This site on an Hpt domain-containing protein from Bdellovibrio sp. poses a problem of mixed chemistry. Hydrophobic side chains sit among lysines and acidic residues on helices and their connecting loops, so a binder has to cover nonpolar surface without stranding charges away from water.

The target sequence: MSEKIDIPLDARLKYVERRKQDLADCRTAISKLDFKCLERVGHQIKGNATTFGFDELSTIAIEMENQALKKDVEKLKTTLKKFETYLARLK

The starting binder, a nanobody: QVQLVESGGGLVQPRGSLRLSCAASGFTLSNYNGSWYRQAPGKEREMVSTISSNGGKINYSDSVKGRFTISRDNAKNTVYLHMNSLKPEDTAVYYCNAFDEYSLPWGQGTQVTVSS

Modelled complex:
Amino acid sequence: MSEKIDIPLDARLKYVERRKQDLADCRTAISKLDFKCLERVGHQIKGNATTFGFDELSTIAIEMENQALKKDVEKLKTTLKKFETYLARLK
Amino acid sequence: QVQLVESGGGLVQPRGSLRLSCAASGFTLSNYNGSWYRQAPGKEREMVSTISSNGGKINYSDSVKGRFTISRDNAKNTVYLHMNSLKPEDTAVYYCNAFDEYSLPWGQGTQVTVSS
């Protein structure tokens, strides 16, 4: 059970910007078959997204980590589209 | 037009071997990573193996590691899957795919049936 804390707007915006860089890194990792990178990024976001109030992102990160463990490129591409779409909805 | 065509499937006894081929036409396969997937009846399509565009990085699912070998011949515009020590659970339709940022549409695949 995670406890949600009021997060200052600037910290929330910085968190989102760092996740956009993660998305770009993950796309490069797929092209290079670097599944360890995808696993690591998914694991890190799974651990912190709920704290910042981004529960759907935590779900996406869980999917990404599991698919990276299975080295399933097609599912990873689908999950990265979810990741991109989610980030585009945030303000 | 741009297509990948899988071939080489068939009926084989347990512990037998097959070689699958994936021939590309209408594009240069050496610019893409290659992959093999399989789908058994009533199951989701699952990853079998990937190979980088230059052949230098190869991955296998745990269920086939040590038994299957992916390879590519870029001069022939083809990716291969050598399947050894086949088991009944390897029975599936096998699909080849090529990808970079984008993946090609799935084809009809080639049926592999391992019977006892």
């Amino acid at each position: 059970m995670s406890e949600k804390i009021d997060i200052p707007l600037d910290a929330r915006l910085k968190y989102v910007e760092r996740r956009k860089q993660d998305l770009a890194d993950c796309r490069t990792a797929i092209s290079k078959l670097d599944f360890k990178c995808l696993e690591r990024v998914g694991h890190q976001i799974k651990g912190n997204a709920t704290t910042f109030g981004f529960d759907e992102l935590s779900t996406i990160a869980i999917e990404m980590e599991n698919q990276a463990l299975k080295k399933d490129v097609e599912k990873l591409k689908t999950t990265l589209k979810k990741f991109e779409t989610y980030l585009a909805r945030l303000k | 037009q741009v297509q990948l065509v899988e071939s080489g499937g068939g009926l084989v006894q347990p512990r037998g071997s097959l070689r699958l081929s994936c021939a590309a036409s209408g594009f240069t396969l050496s610019n893409y990573n290659g992959s093999w997937y399989r789908q058994a009846p009533g199951k989701e399509r699952e990853m079998v193996s990937t190979i980088s565009s230059n052949g230098g990085k190869i991955n296998y699912s745990d269920s086939v590691k040590g038994r299957f070998t992916i390879s590519r011949d870029n001069a022939k515009n083809t990716v291969y899957l050598h399947m050894n020590s086949l088991k009944p659970e390897d029975t599936a339709v096998y699909y080849c795919n090529a990808f970079d940022e984008y993946s090609l549409p799935w084809g009809q695949g080639t049926q592999v049936t391992v019977s006892s």

All structures and effects on binding here are computed predictions, with nothing measured at the bench. Each variant is built on the best design so far, the parent sequence. Mutations are always in the nanobody, which is numbered sequentially rather than by an antibody scheme.

## Variant 1: N33M, F99L, S103N

In CDR1, N33 hydrogen-bonds to the backbone of target S31 and rests on L33. In CDR3, F99 lies against target I30, L33, V73 and K77, and S103 hydrogen-bonds to target E74. The variant is predicted to bind far less strongly. It has no reliable placement, so lost hydrogen bonds and reduced packing are only plausible causes.

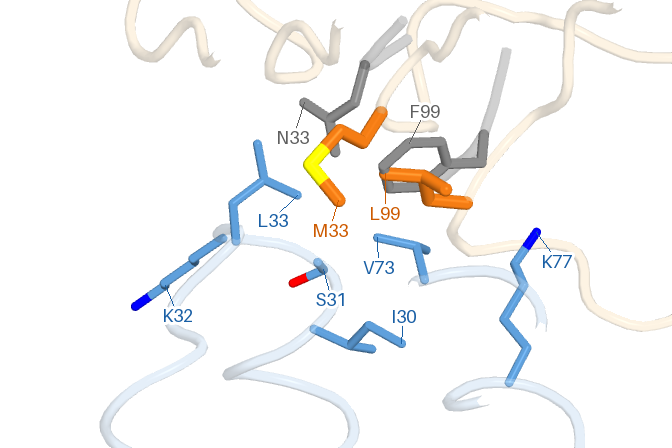
F99L and N33M near target I30, S31, L33 and V73, with old side chains gray, new ones orange and target residues blue. The close-ups each come from a single predicted structure, whose polar contacts are dashed; the text counts only contacts that most of the models share.

## Variant 2: T50F

T50 in CDR2 only grazes target L33, F35 and V73. Versus the parent sequence, T50F is expected to be much the weaker binder. No convincing complex emerges, perhaps because the ring is too large for the space.

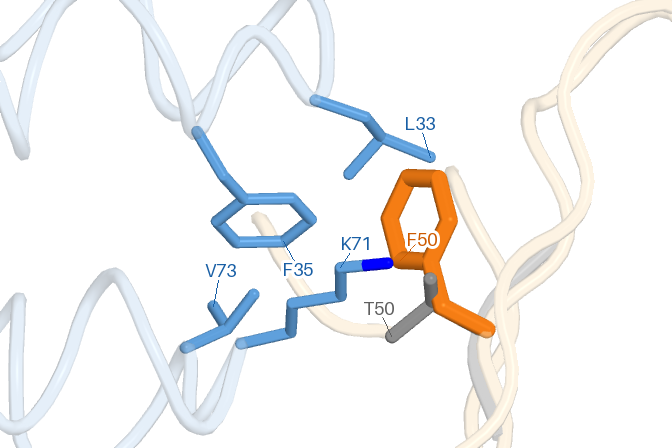
T50F laid onto the earlier design's pose, beside target L33, F35, K71 and V73.

## Variant 3: T50I, N59F

T50 skims the target's hydrophobic patch, while its CDR2 neighbour N59 touches target F35 and hydrogen-bonds to K71. Predicted affinity improves, and this becomes the parent sequence.

I50 now packs against target L33 and F35, and F59 spans L33, F35 and K71. Binder K57 moves its hydrogen bond from the backbone of target L33 to that of K32. Fuller nonpolar burial probably outweighs the lost bond to K71, though neither mutation can be credited alone.

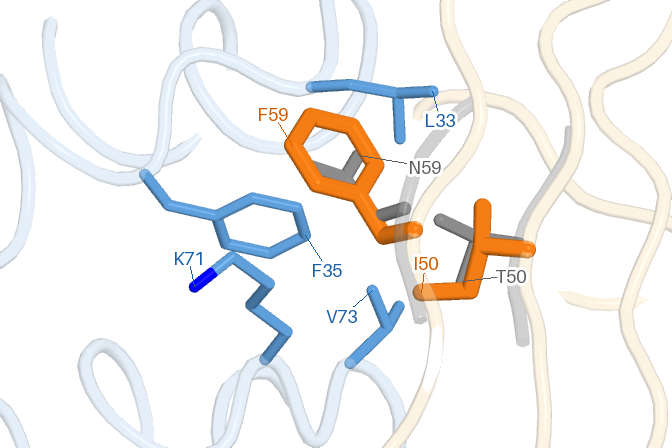
N59F and T50I with target L33, F35, K71 and V73.

## Variant 4: I50P, F99L, S103R

I50 and F99 both contact target L33 and its hydrophobic neighbours, and S103 now hydrogen-bonds to target E74 and K77. Compared with the parent sequence, this binder shows a large loss of modelled affinity. Its position is uncertain. Proline may distort the strand, but either accompanying mutation could also be responsible.

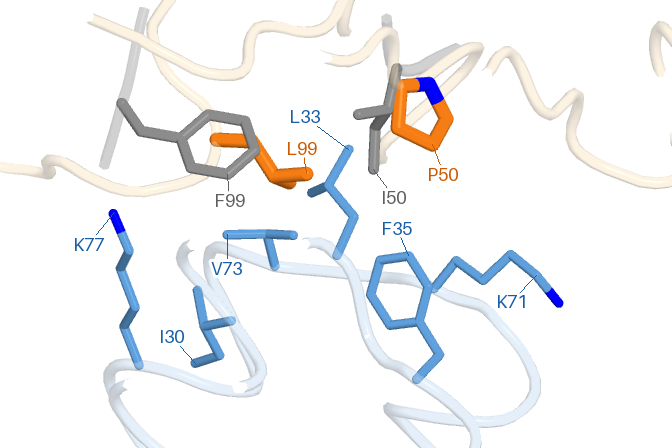
F99L and I50P laid onto the earlier design's pose, near target I30, L33, F35 and V73.

## Variant 5: N33G, I50L, D100E

N33 meets target S31 and L33, I50 meets L33 and F35, and the backbone of D100 in CDR3 bonds to target K77. The variant is expected to lose a great deal of affinity. There is no trustworthy pose to inspect, though glycine necessarily gives up the side-chain hydrogen bond to S31.

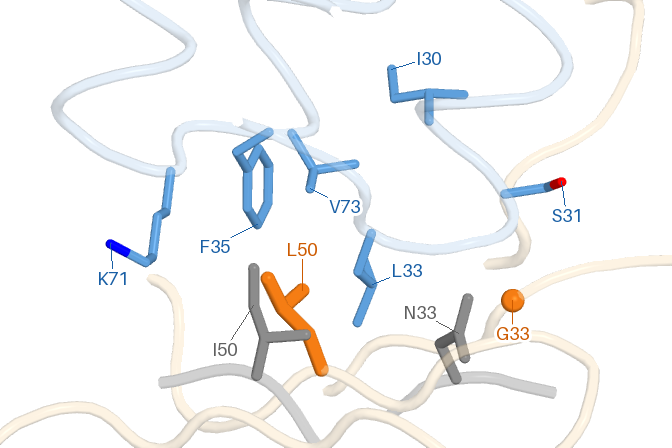
I50L and N33G with target S31, L33, F35 and V73.

## Variant 6: F99Y, D100Y, S103D

F99 covers target I30, L33, V73 and K77, while D100 and S103 both hydrogen-bond to that lysine. Here the prediction is weaker binding than the parent sequence. Y99 trades target L33 for S31, Y100 makes no lasting contact, and D103 forms salt bridges with target K77 and K81. Apparently the new charge pairing does not repay what is lost.

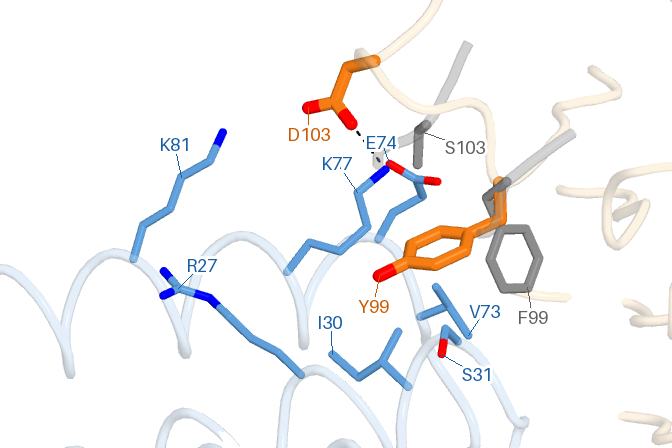
F99Y and S103D with target I30, S31, V73, K77 and K81.

## Variant 7: N33D, E101K

N33 bonds to the backbone of target S31, whereas E101 in CDR3 only brushes target R27, T28, S31 and K77. The variant is predicted to bind much less strongly. D33 loses the hydrogen bond, K101 hardly reaches target K77, and binder F99 comes off target I30. Aspartate cannot donate to a backbone carbonyl, and lysine may be repelled by this basic surface, so both could contribute.

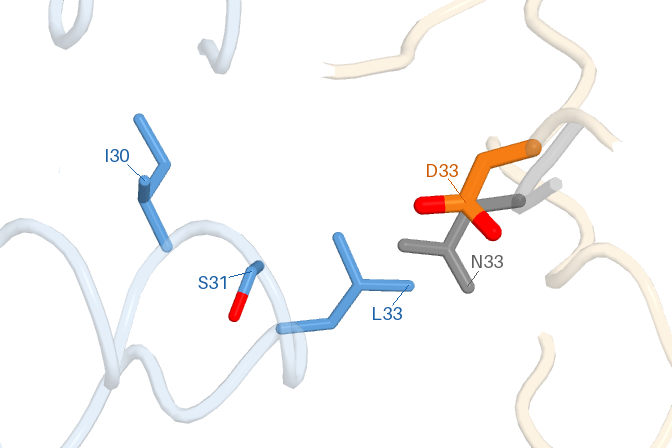
N33D with target I30, S31 and L33.

## Variant 8: F59L, Y102L

F59 lies across target L33, F35 and K71, and Y102 in CDR3 bonds to target K77 through its backbone. Versus the parent sequence, this is the weaker binder in the model. L102 keeps the backbone bond, but L59 no longer reaches L33, which makes the smaller side chain at 59 the likelier cause.

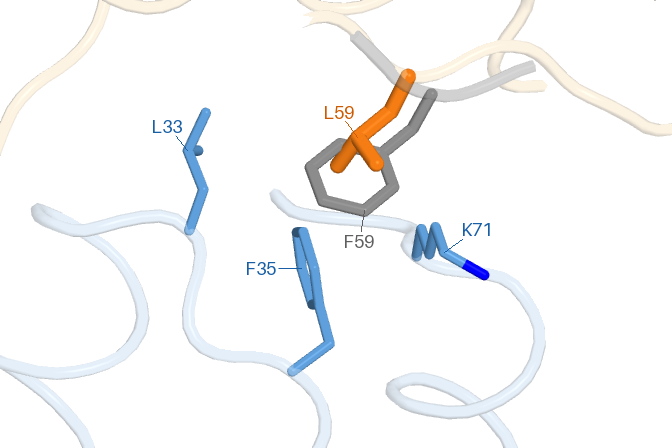
F59L with target L33, F35 and K71.

## Variant 9: F59E, F99Y, S103R

Both phenylalanines press on target L33, and S103 bonds to target E74 and K77. Computed affinity declines sharply. The binder cannot be placed with confidence, but putting a carboxylate and a hydroxyl against hydrophobic surface is plausibly costly.

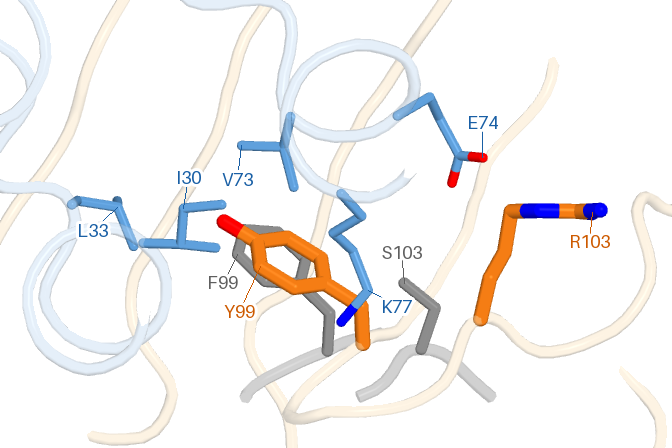
F99Y and S103R with target I30, L33, V73, E74 and K77.

## Variant 10: L104M

L104 in CDR3 has no persistent contact with the target. Compared with the parent sequence, the binder carrying L104M shows a predicted gain in affinity, and the mutation is carried forward. M104 makes no steady contact in this structure either, so the contacts do not explain the gain.

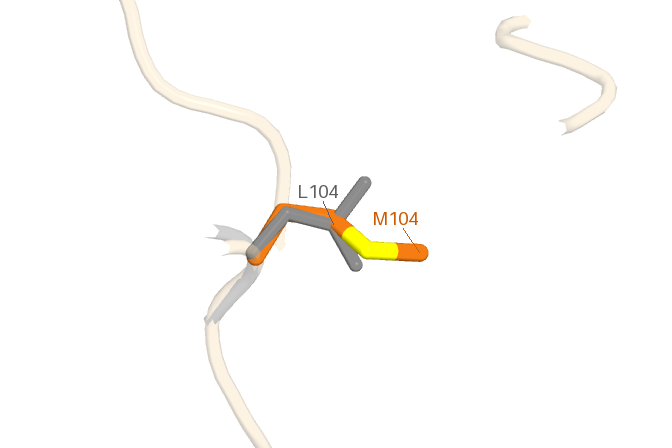
L104M, with no target residue close enough to be drawn.

## Variant 11: N33W, S103T

N33 hydrogen-bonds to the backbone of target S31, and S103 to target E74 and K77. The variant is expected to lose much of its affinity. It settles into no dependable pose. Tryptophan's bulk is the obvious suspect, although the threonine is not tested separately.

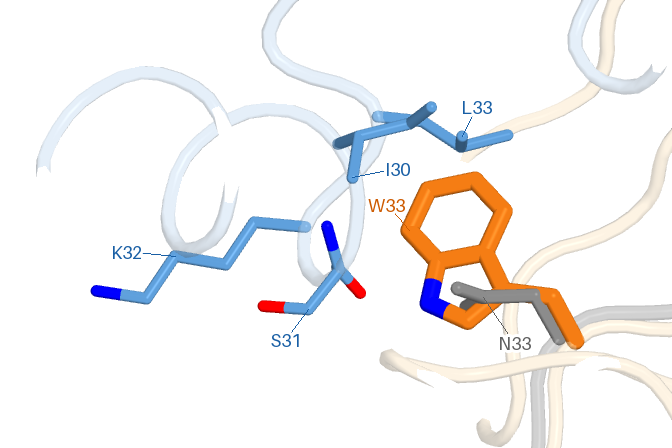
N33W with target I30, S31, K32 and L33.

## Variant 12: N33H, K57E, E101Q

N33 and the CDR2 residue K57 flank target L33, bonding to the backbone of target S31 and K32 respectively. E101 now touches target R27 and bonds through its backbone to K77. The prediction is tighter binding, and this becomes the parent sequence.

H33 preserves the asparagine's contacts. Q101 keeps the backbone bond and rests on target S31, while E57 largely lets go. Histidine seems a sound substitute at 33, and an acid at 57 may suit the nearby target lysines, but the contributions cannot be separated.

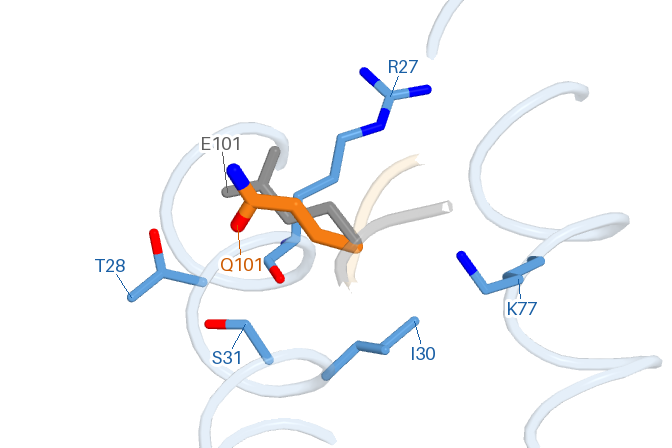
E101Q with target R27, T28, I30, S31 and K77.

## Variant 13: H33N, I58T, S103N

H33 engages target S31 and L33, I58 in CDR2 has no stable target contact, and S103 now only skims target K77. The variant is predicted to bind less strongly. N33 keeps the histidine's contacts and N103 adds hydrogen bonds to target E74 and K77. However, framework R45 loses its salt bridge to target E74, I50 leaves target F35, and Q101 leaves target S31. These indirect losses may outweigh the new bonds.

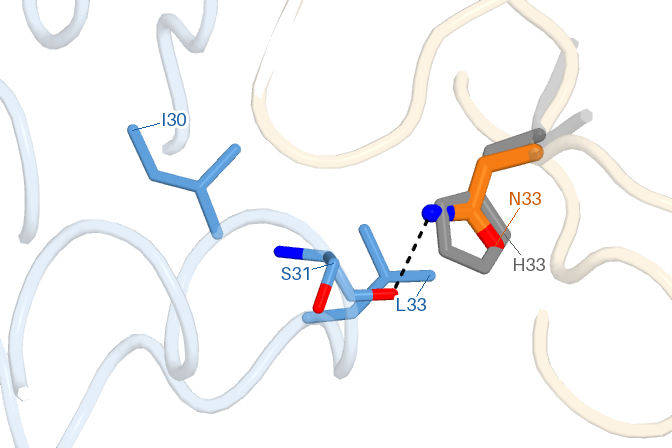
H33N with target I30, S31 and L33.

## Variant 14: F59H, S103E, M104Q

F59 covers target L33, F35 and K71, and S103 lies near target K77. In this parent sequence, M104 packs against target V73, E74 and K77. The variant is expected to be the weaker binder. H59 loses L33 and Q104 retains only K77, while a backbone bond to that lysine appears at E103 and disappears at Q101. Reduced hydrophobic coverage is a reasonable explanation.

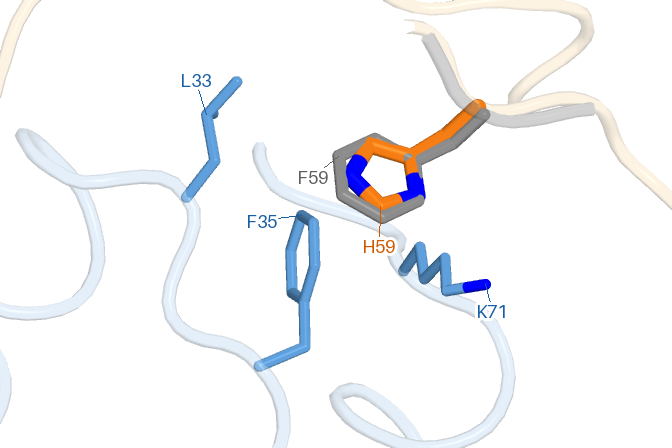
F59H with target L33, F35 and K71.

## Variant 15: S103I

S103 makes only glancing contact with target K77. With isoleucine here, modelled affinity declines. I103 packs against target E74 and K77, but M104 loses target V73 and E74, and Q101 loses target S31. The larger side chain seems to gain its contacts at its neighbours' expense.

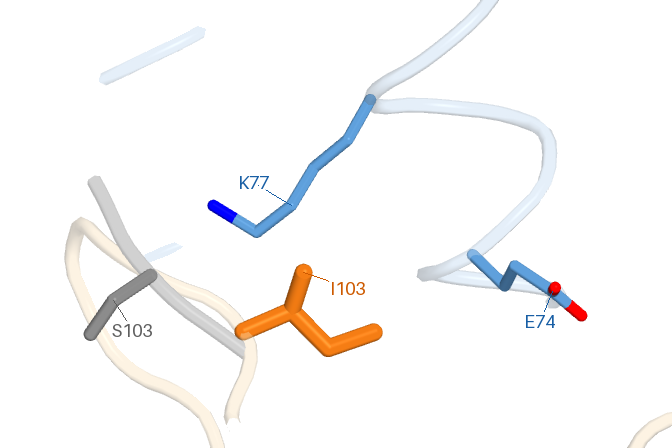
S103I with target E74 and K77.

## Variant 16: F99Y

F99 sits among target I30, L33 and V73. Compared with the parent sequence, the binder carrying F99Y shows a large predicted loss of affinity. Y99 no longer touches I30, and binder R45, D100 and Q101 lose contacts with target E74, K77 and S31 respectively, although binder N97 and S103 gain hydrogen bonds. The hydroxyl probably fits poorly in this nonpolar spot and shifts CDR3, consistent with the earlier variants containing F99Y.

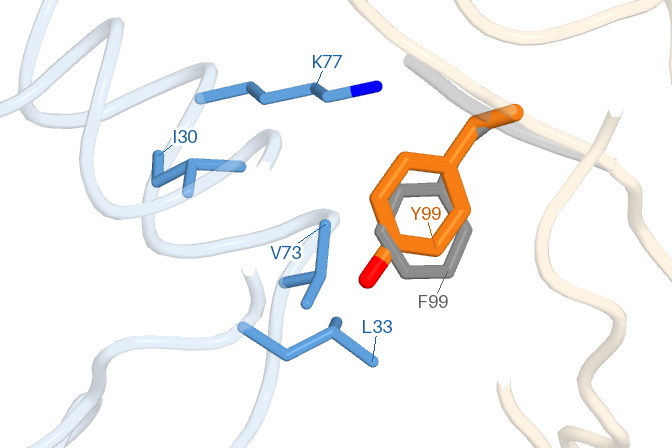
F99Y with target I30, L33, V73 and K77.

## What this target wants

The best design is variant 12, which carries N33H, T50I, K57E, N59F, E101Q and L104M. It is predicted to bind far better than the starting nanobody, with moderate confidence in the modelled interface.

Its sequence: QVQLVESGGGLVQPRGSLRLSCAASGFTLSNYHGSWYRQAPGKEREMVSIISSNGGEIFYSDSVKGRFTISRDNAKNTVYLHMNSLKPEDTAVYYCNAFDQYSMPWGQGTQVTVSS

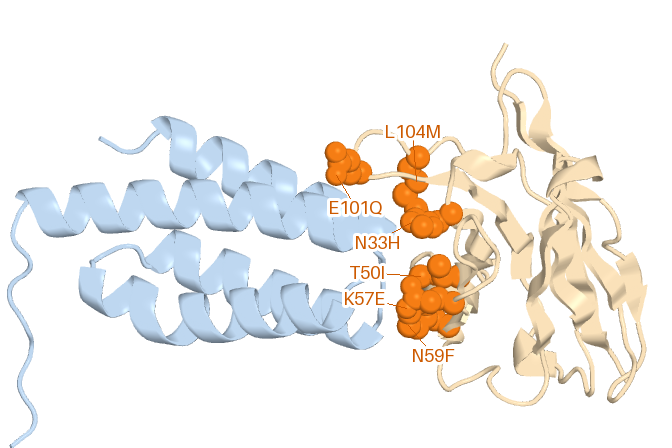
The final complex, with the target pale blue, the binder pale orange and side chains that differ from the start as orange spheres.

The predictions favor a closely fitted hydrophobic cover around target L33. Binder I50 and F59 take the side toward target F35, and F99 takes the side toward I30 and V73. Binder position 33 suits a moderately sized hydrogen-bond donor, histidine or asparagine, for the backbone of target S31. Methionine is favored at 104, where it ends up against target V73, E74 and K77.

Polar contacts surround this core. The backbone of binder residues 100 and 101 holds target K77, while framework Y37, E44 and R45 engage target D72, K75 and E74 respectively, though no variant tests these framework residues.

The clearest things to avoid are phenylalanine at 50, tyrosine at 99 and isoleucine at 103, each of which lowers predicted affinity on its own. Combined mutations also argue, less directly, against glycine, aspartate, methionine or tryptophan at 33, leucine at 99, and smaller or polar residues at 59. No variant replacing S103 comes out ahead, even when it adds contacts there.